# Substitutions in a nanobody against sulfide dehydrogenase

A valine flanked by glycines marks one loop of our target site, on sulfide dehydrogenase from Gammaproteobacteria. The site also takes in a helical stretch and a second loop, and the binder is a 120-residue nanobody. Every structure and binding outcome here is a computer model's prediction, and none has been measured.

Target sequence: MRMIFTLAACAGLMSGPILADELFNQGKDVFQQLAQPSCSICHTLNDAGSSGEIGPKLDDLKPTAEQVANAVTGGVGIMPAFEETLSAEQIKAVAHYVSTASRQ

Starting nanobody: EVQLVESGGGLVQAGGSLRLSCAASGFGFEIEFTDWYRQAPGKQRVVVASIINLGNMSYSNSVKGRFTISRDNAKNTVYLQMNSLKPEDTAVYYCAANVQLTSGKVRGYWGQGTQVTVSS

A model of the two together, with the target as the first chain:
């Protein structure tokens, strides 16, 4: 039995562009302010106005959202794991933000 | 268990070259990111080069144009080719990796480091 939850019919009411803008803006806020330590201190990402050189330059690396989420979750090198200090929604938001912004 | 082992460090004259290797051993993992860091005496550990699973790369400004990171997937090994070495490149070089385990868990690992000394 097909559920009537064909999301395509309801997607127009959810205003997809507004949701994308909100996730991007939420991710930028995580990147600049909410993550501890702040992503801006260690990383260069031109959209965020950050020029940190302790970690990799994200504009060069152009990671996918999945790759960002994995790195934020588990850490790499001196980049700490954030799974205990950021919510799953915040990790999703910053992953969307970084992957999108690094490709501008 | 995943282990990272660096090799290829040593003493070299300024202007010379070295190639570092970071070999990952173990089973049940897939590497997502690999970084090379260095720590000079009395300084904090900082990134010099990074490579992701799809091959995109990033370099610190201090090494760009002189160092090249590369990956050999068949050997689970990442390399750092260091050319035109300067005394200020003297440091312990560490590799670090973010891996996805077959359990689905994502983990970070460090190697133990390899010394690079560049004499003037």
């Amino acid at each position: 039995m097909r559920m009537i939850f064909t999301l395509a019919a309801c997607a127009g009411l959810m205003s997809g562009p507004i949701l994308a803008d909100e996730l991007f803006n939420q991710g930028k806020d995580v990147f600049q302010q909410l993550a501890q330590p702040s992503c801006s201190i260690c990383h260069t990402l031109n959209d965020a106005g950050s020029s940190g050189e302790i970690g990799p330059k994200l504009d060069d690396l152009k990671p996918t959202a999945e790759q960002v989420a994995n790195a934020v979750t588990g850490g790499v090198g001196i980049m700490p794991a954030f799974e205990e200090t950021l919510s799953a929604e915040q990790i999703k938001a910053v992953a969307h933000y970084v992957s999108t912004a690094s490709r501008q | 268990e995943v282990q990272l082992v660096e090799s290829g460090g040593g003493l070299v004259q300024a202007g010379g070259s070295l190639r570092l290797s970071c070999a990952a051993s173990g089973f049940g993992f897939e590497i997502e990111f690999t970084d090379w860091y260095r720590q000079a005496p009395g300084k904090q550990r900082v990134v010099v080069a990074s490579i992701i699973n799809l091959g995109n790369m990033s370099y610190s400004n201090s090494v760009k144009g002189r160092f090249t990171i590369s990956r050999d997937n068949a050997k689970n090994t990442v390399y750092l080719q260091m050319n035109s070495l300067k005394p200020e490149d003297t440091a312990v070089y560490y590799c670090a990796a973010n891996v996805q385990l077959t359990s689905g868990k994502v983990r970070g690992y460090w190697g133990q480091g390899t010394q690079v000394t560049v004499s003037s």

Residues are numbered sequentially along each chain, not by an antibody scheme. Each trial makes one or two substitutions in the parent, meaning the best nanobody so far.

Trial 1. Q: Do F33A and I52T leave the binder's affinity intact? A: No, predicted affinity drops sharply. In the parent, F33 in CDR1 rests against target Q67, A71 and V76, while I52 in CDR2 meets target L61. The variant cannot be placed reliably on the target. Both substitutions remove hydrophobic bulk, a plausible cause, but this trial cannot divide the blame.

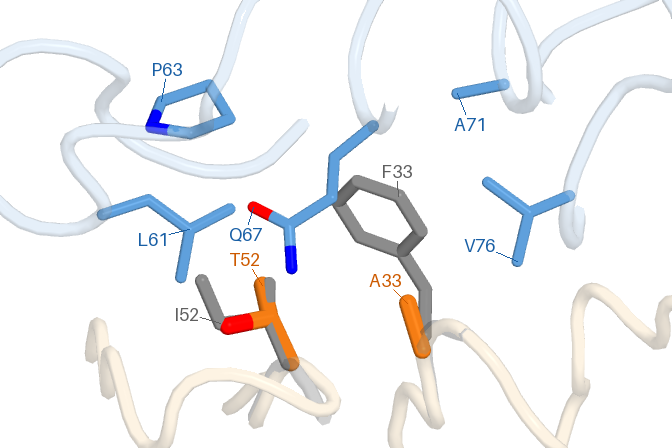
F33A and I52T overlaid on the parent's pose near target L61, Q67, A71 and V76, with old side chains gray, new ones orange and target residues blue. The close-ups each come from a single predicted structure, whose polar contacts are dashed; a bond that most other predictions lack is treated as absent in the text.

Trial 2. Q: Is the interaction with the target likely to be reinforced by N56V and G108T? A: No, it is likely to be badly undermined. The parent's N56, in CDR2, touches target L61 and hydrogen bonds to its backbone, and G108 in CDR3 grazes target G74 and G75. Valine cannot make that hydrogen bond, and threonine adds a branched side chain beside the target loop. Either could explain why no convincing complex emerges.

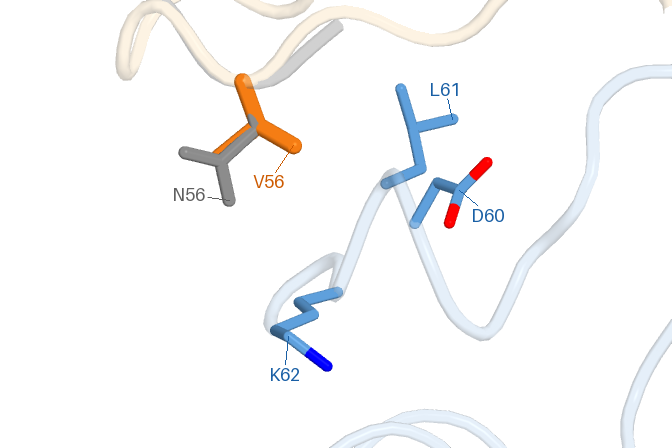
N56V overlaid on the parent's pose, beside target D60, L61 and K62.

Trial 3. Q: Is this binder improved by G108R? A: It appears not; predicted binding is far worse. Glycine's light contact with target G74 and G75 gives way to no dependable binding position at all. Arginine is long and charged, and there may be no room for it against this loop.

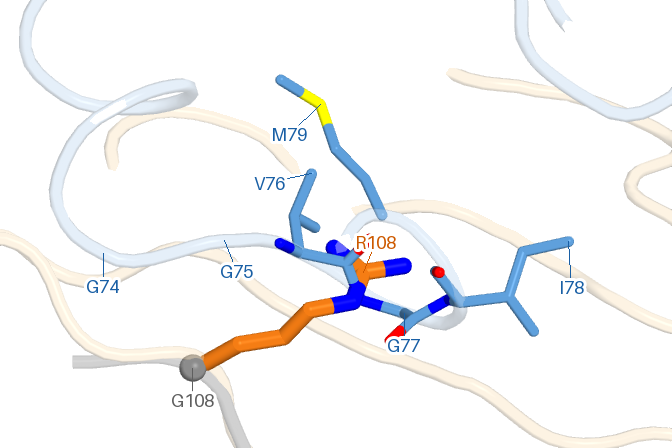
G108R overlaid on the parent's pose, with target residues G74 to M79.

Trial 4. Q: How would G55D and G108A change the interaction with the target? A: They likely wouldn't change it, so the parent stays. Binder position 55 has no consistent target contact as glycine or aspartate. A108 still brushes target G74 and G75, now along with V76, and binder I52 gains contact with target P63. A methyl group seems tolerable at 108, at least in this pairing.

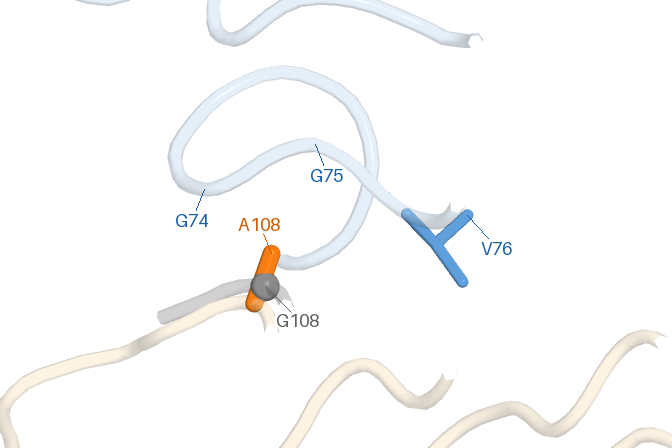
G108A beside target G74, G75 and V76.

Trial 5. Q: Would the I52V variant hurt the binder's grip on the target? A: No, binding is predicted to hold steady. Valine lies against target L61 just as isoleucine does, which suggests that isoleucine's extra carbon contributes little. With nothing gained, the substitution is not kept.

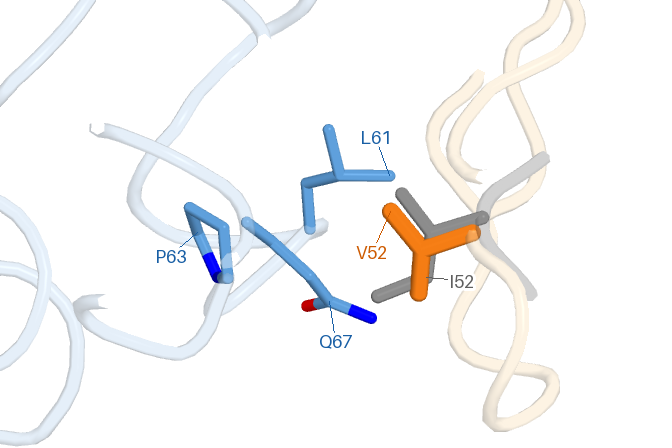
I52V with target L61, P63 and Q67.

Trial 6. Q: Does G108S make the binder–target association less stable? A: Yes, the modelled association becomes much less stable. Where glycine skims target G74 and G75, serine leaves the nanobody without a credible placement. Serine is only a hydroxyl larger than alanine, so the space may be very tight, or may bury that polar group without a partner.

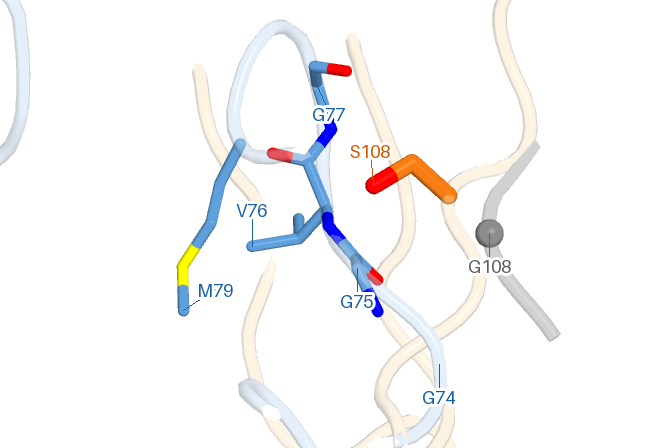
G108S overlaid on the parent's pose, near target G74, G75, V76 and G77.

Trial 7. Q: Does V106E leave the binder's affinity intact? A: No, predicted affinity falls steeply. V106 in CDR3 leans on target N70, and with glutamate there the complex is no longer well defined. The likely cost is trading a compact nonpolar contact for a charge that prefers to stay in water.

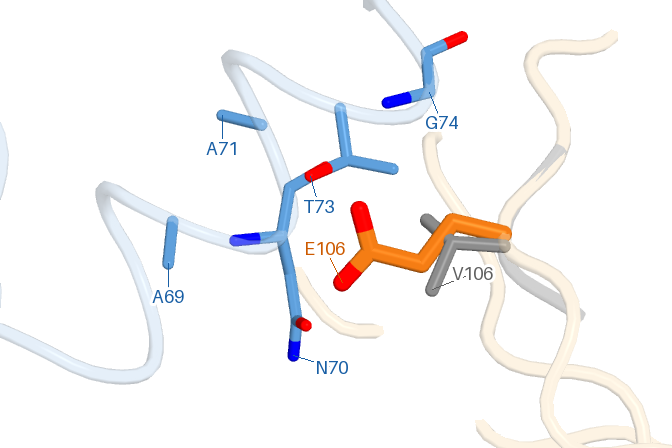
V106E overlaid on the parent's pose, near target N70, T73 and G74.

Trial 8. Q: Are L54H and N56E likely to reinforce the interaction? A: No, it is likely left as is, and the parent is retained. Binder L54 only grazes target Q67, and histidine makes no lasting contact. E56 still touches target L61 but loses asparagine's hydrogen bond to its backbone. Meanwhile binder I52 picks up target P63 and Q67. Either that hydrogen bond is dispensable or the new packing may offset its loss.

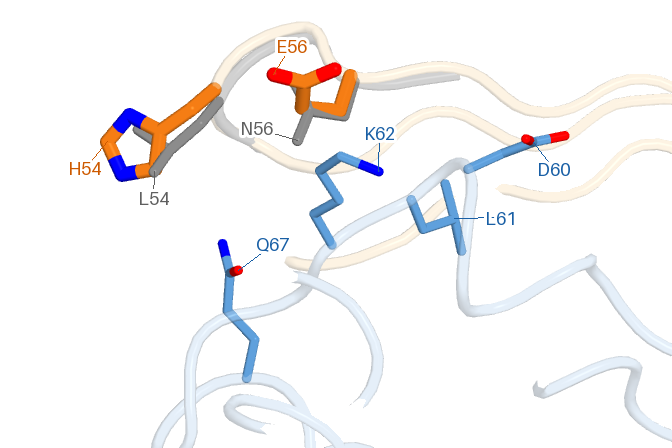
N56E and L54H with target D60, L61, K62 and Q67.

Trial 9. Q: Does F33R improve this binder? A: It appears not; computed binding worsens greatly. Phenylalanine covers target Q67, A71 and V76, whereas the arginine variant finds no reliable fit. The target's alanine and valine offer nothing to balance a charge, so this patch probably needs a nonpolar partner.

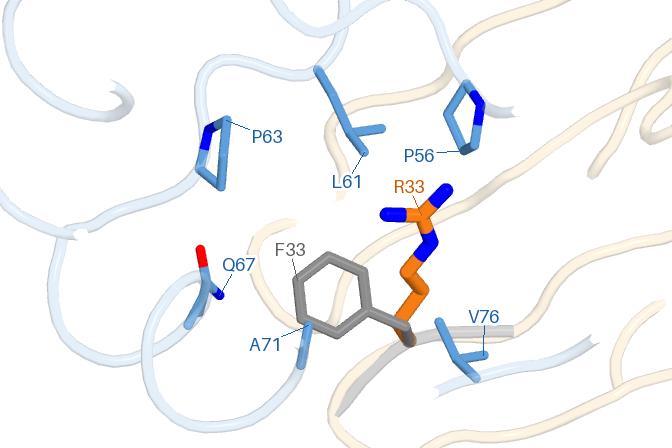
F33R overlaid on the parent's pose, near target L61, Q67, A71 and V76.

Trial 10. Q: How would I52T alone change the interaction with the target? A: It is predicted to strengthen it, and this variant becomes the parent. Threonine keeps isoleucine's contact with target L61 and adds Q67, while binder N98 gains packing against target N70. Valine has nearly the same shape and made no difference, so the hydroxyl may suit a spot bordered by glutamine. This also points to F33A as the damaging substitution in trial 1.

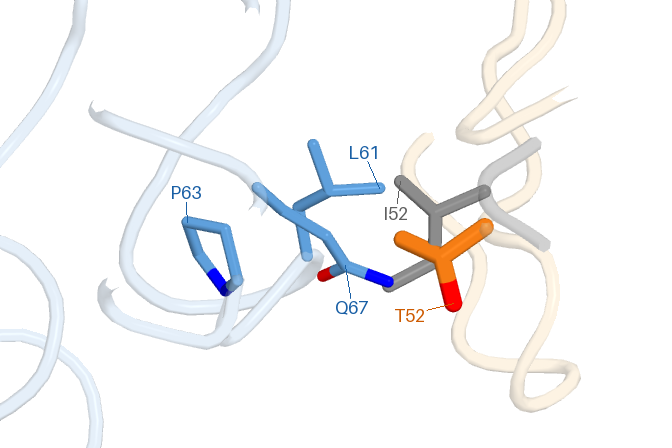
I52T with target L61, P63 and Q67.

Trial 11. Q: Would G108R hurt the binder's grip now that T52 is in place? A: Yes, it is expected to weaken binding severely. As in trial 3, replacing the glycine that brushes target G74 and G75 leaves no trustworthy complex. The gain in CDR2 apparently cannot make up for the presumed crowding at CDR3.

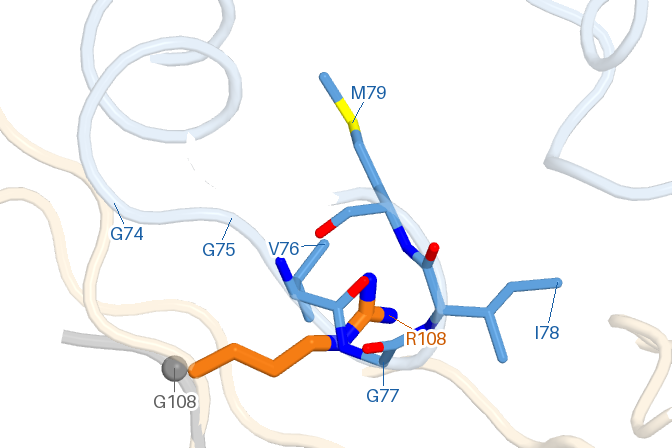
G108R overlaid on the parent's pose, alongside target G74 to M79.

Trial 12. Q: Do E32W and L54D make the association less stable? A: No, it becomes more stable in the model, and both are carried forward. Binder E32 only skims target Q67 and N70, whereas tryptophan lies against E66, Q67 and N70. Binder L54 has faint contact with target T64 and Q67, whereas aspartate hydrogen bonds to Q67. Binder V106 also gains contact with target G74. A broad ring on the helix and a polar partner for glutamine both make chemical sense, but neither is tested alone.

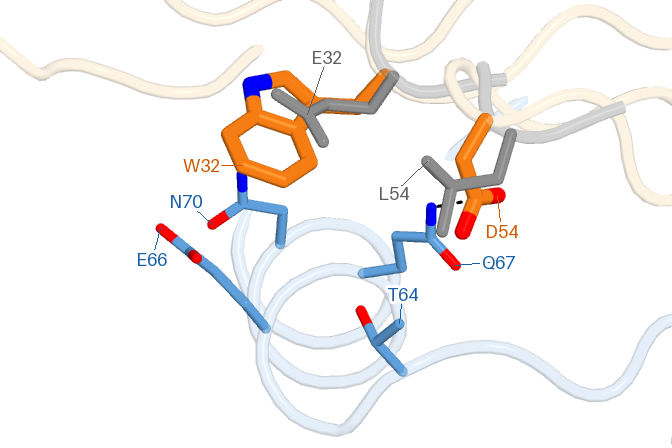
E32W and L54D with target T64, E66, Q67 and N70.

Trial 13. Q: Do S50G and S58G leave affinity intact? A: No, predicted affinity drops. In CDR2, S50 sits against target P56, while S58 touches target L61 and hydrogen bonds to the backbone of target K57. The glycines manage only glancing contacts, G50 with target L61 and G58 with target D60 and L61. The lost contacts, and perhaps a floppier backbone, could account for the decline.

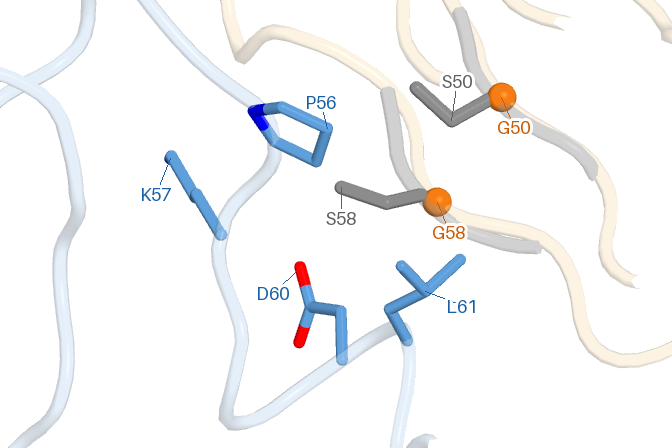
S58G and S50G with target P56, K57, D60 and L61.

Trial 14. Q: Is the interaction likely to be reinforced by N56G and S58L? A: No, it is likely to be greatly undermined. In this parent, N56 hydrogen bonds to the target backbone at L61 and K62, but glycine scarcely reaches L61. Leucine at 58 contacts target P56, D60 and L61, yet gives up serine's bond to the K57 backbone. Binder S50 also loses target P56, and binder N61 loses its hydrogen bond to target K57. Extra packing seems a poor exchange for this polar network, though the two effects cannot be separated.

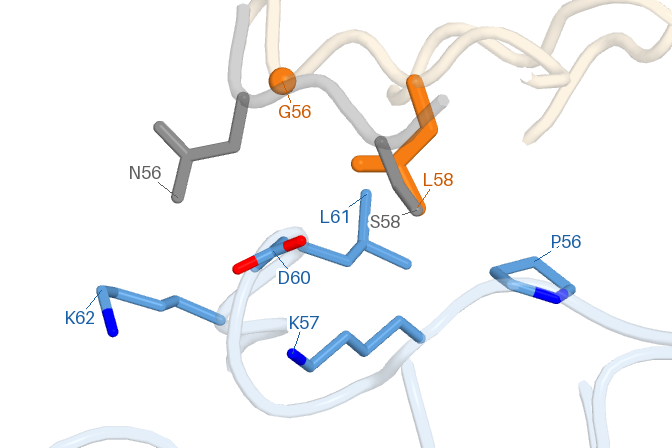
S58L and N56G with target P56, K57, D60, L61 and K62.

Trial 15. Q: Is this binder improved by V106N? A: It appears not; predicted binding worsens. Valine contacts target N70 and G74, but asparagine keeps only N70, and binder N98 loses its own packing against that residue. Together with V106E, this suggests that the position prefers a nonpolar side chain.

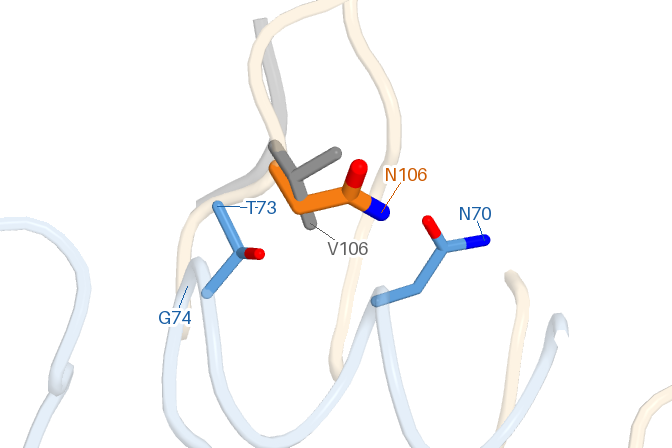
V106N with target N70, T73 and G74.

Trial 16. Q: How would F33L change the interaction with the target? A: It would strengthen it, the model predicts, and the substitution is kept. In this parent, phenylalanine meets target A71 and V76, while leucine meets only V76, so the contacts do not explain the gain. Unlike alanine or arginine, leucine is both sizeable and nonpolar, and it may fit more easily than a rigid ring.

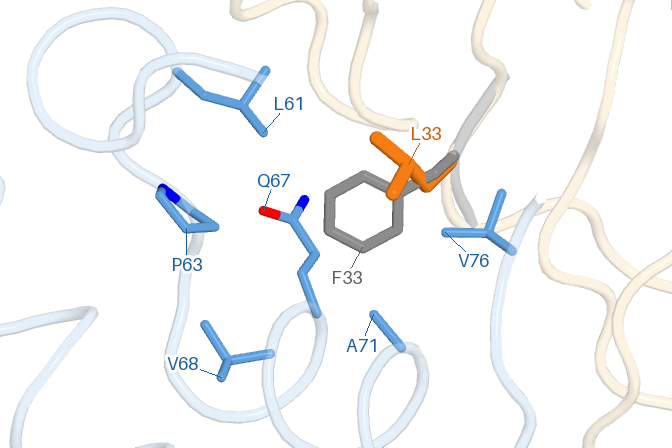
F33L with target L61, Q67, A71 and V76.

The best design is the variant from trial 16. It carries E32W, F33L, I52T and L54D, and its predicted binding is far better than that of the starting nanobody.

Final sequence: EVQLVESGGGLVQAGGSLRLSCAASGFGFEIWLTDWYRQAPGKQRVVVASITNDGNMSYSNSVKGRFTISRDNAKNTVYLQMNSLKPEDTAVYYCAANVQLTSGKVRGYWGQGTQVTVSS

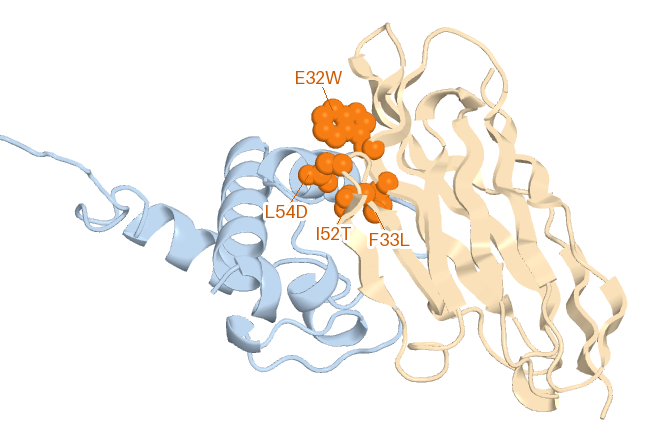
The final complex, with the target pale blue, the binder pale orange and side chains that differ from the start as orange spheres.

So what does this target want from a binder? Around the target helix bearing Q67, the predictions favor a mix of packing and polar contacts. Binder position 33 does best with a substantial hydrophobic side chain against target V76, with leucine ahead of phenylalanine. At 52, threonine is preferred to isoleucine or valine. W32 and D54 are favored as a pair, the ring lying on the helix and the aspartate joining binder N53 in hydrogen bonding to target Q67.

Along target P56 to K62, the predictions favor small polar side chains at binder S50, N56 and S58, the last two bonding to the target backbone, though the evidence comes from paired substitutions. Beside the glycine-rich loop, they favor nonpolar valine at binder 106 and glycine at 108, whose backbone hydrogen bonds to that of target G74 in the final model.

Other modelled contacts are never varied. Binder Y37 and W110 cover target G77 and I78, binder V47 pairs backbones with target I54, binder N61 bonds to target E53 and K57, and binder N98 bonds to the target backbone at N70 and G75.

On the binder, the predictions argue against alanine or arginine at 33, glutamate or asparagine at 106, the tested side chains larger than alanine at 108, and stripping CDR2 of its small polar side chains two at a time.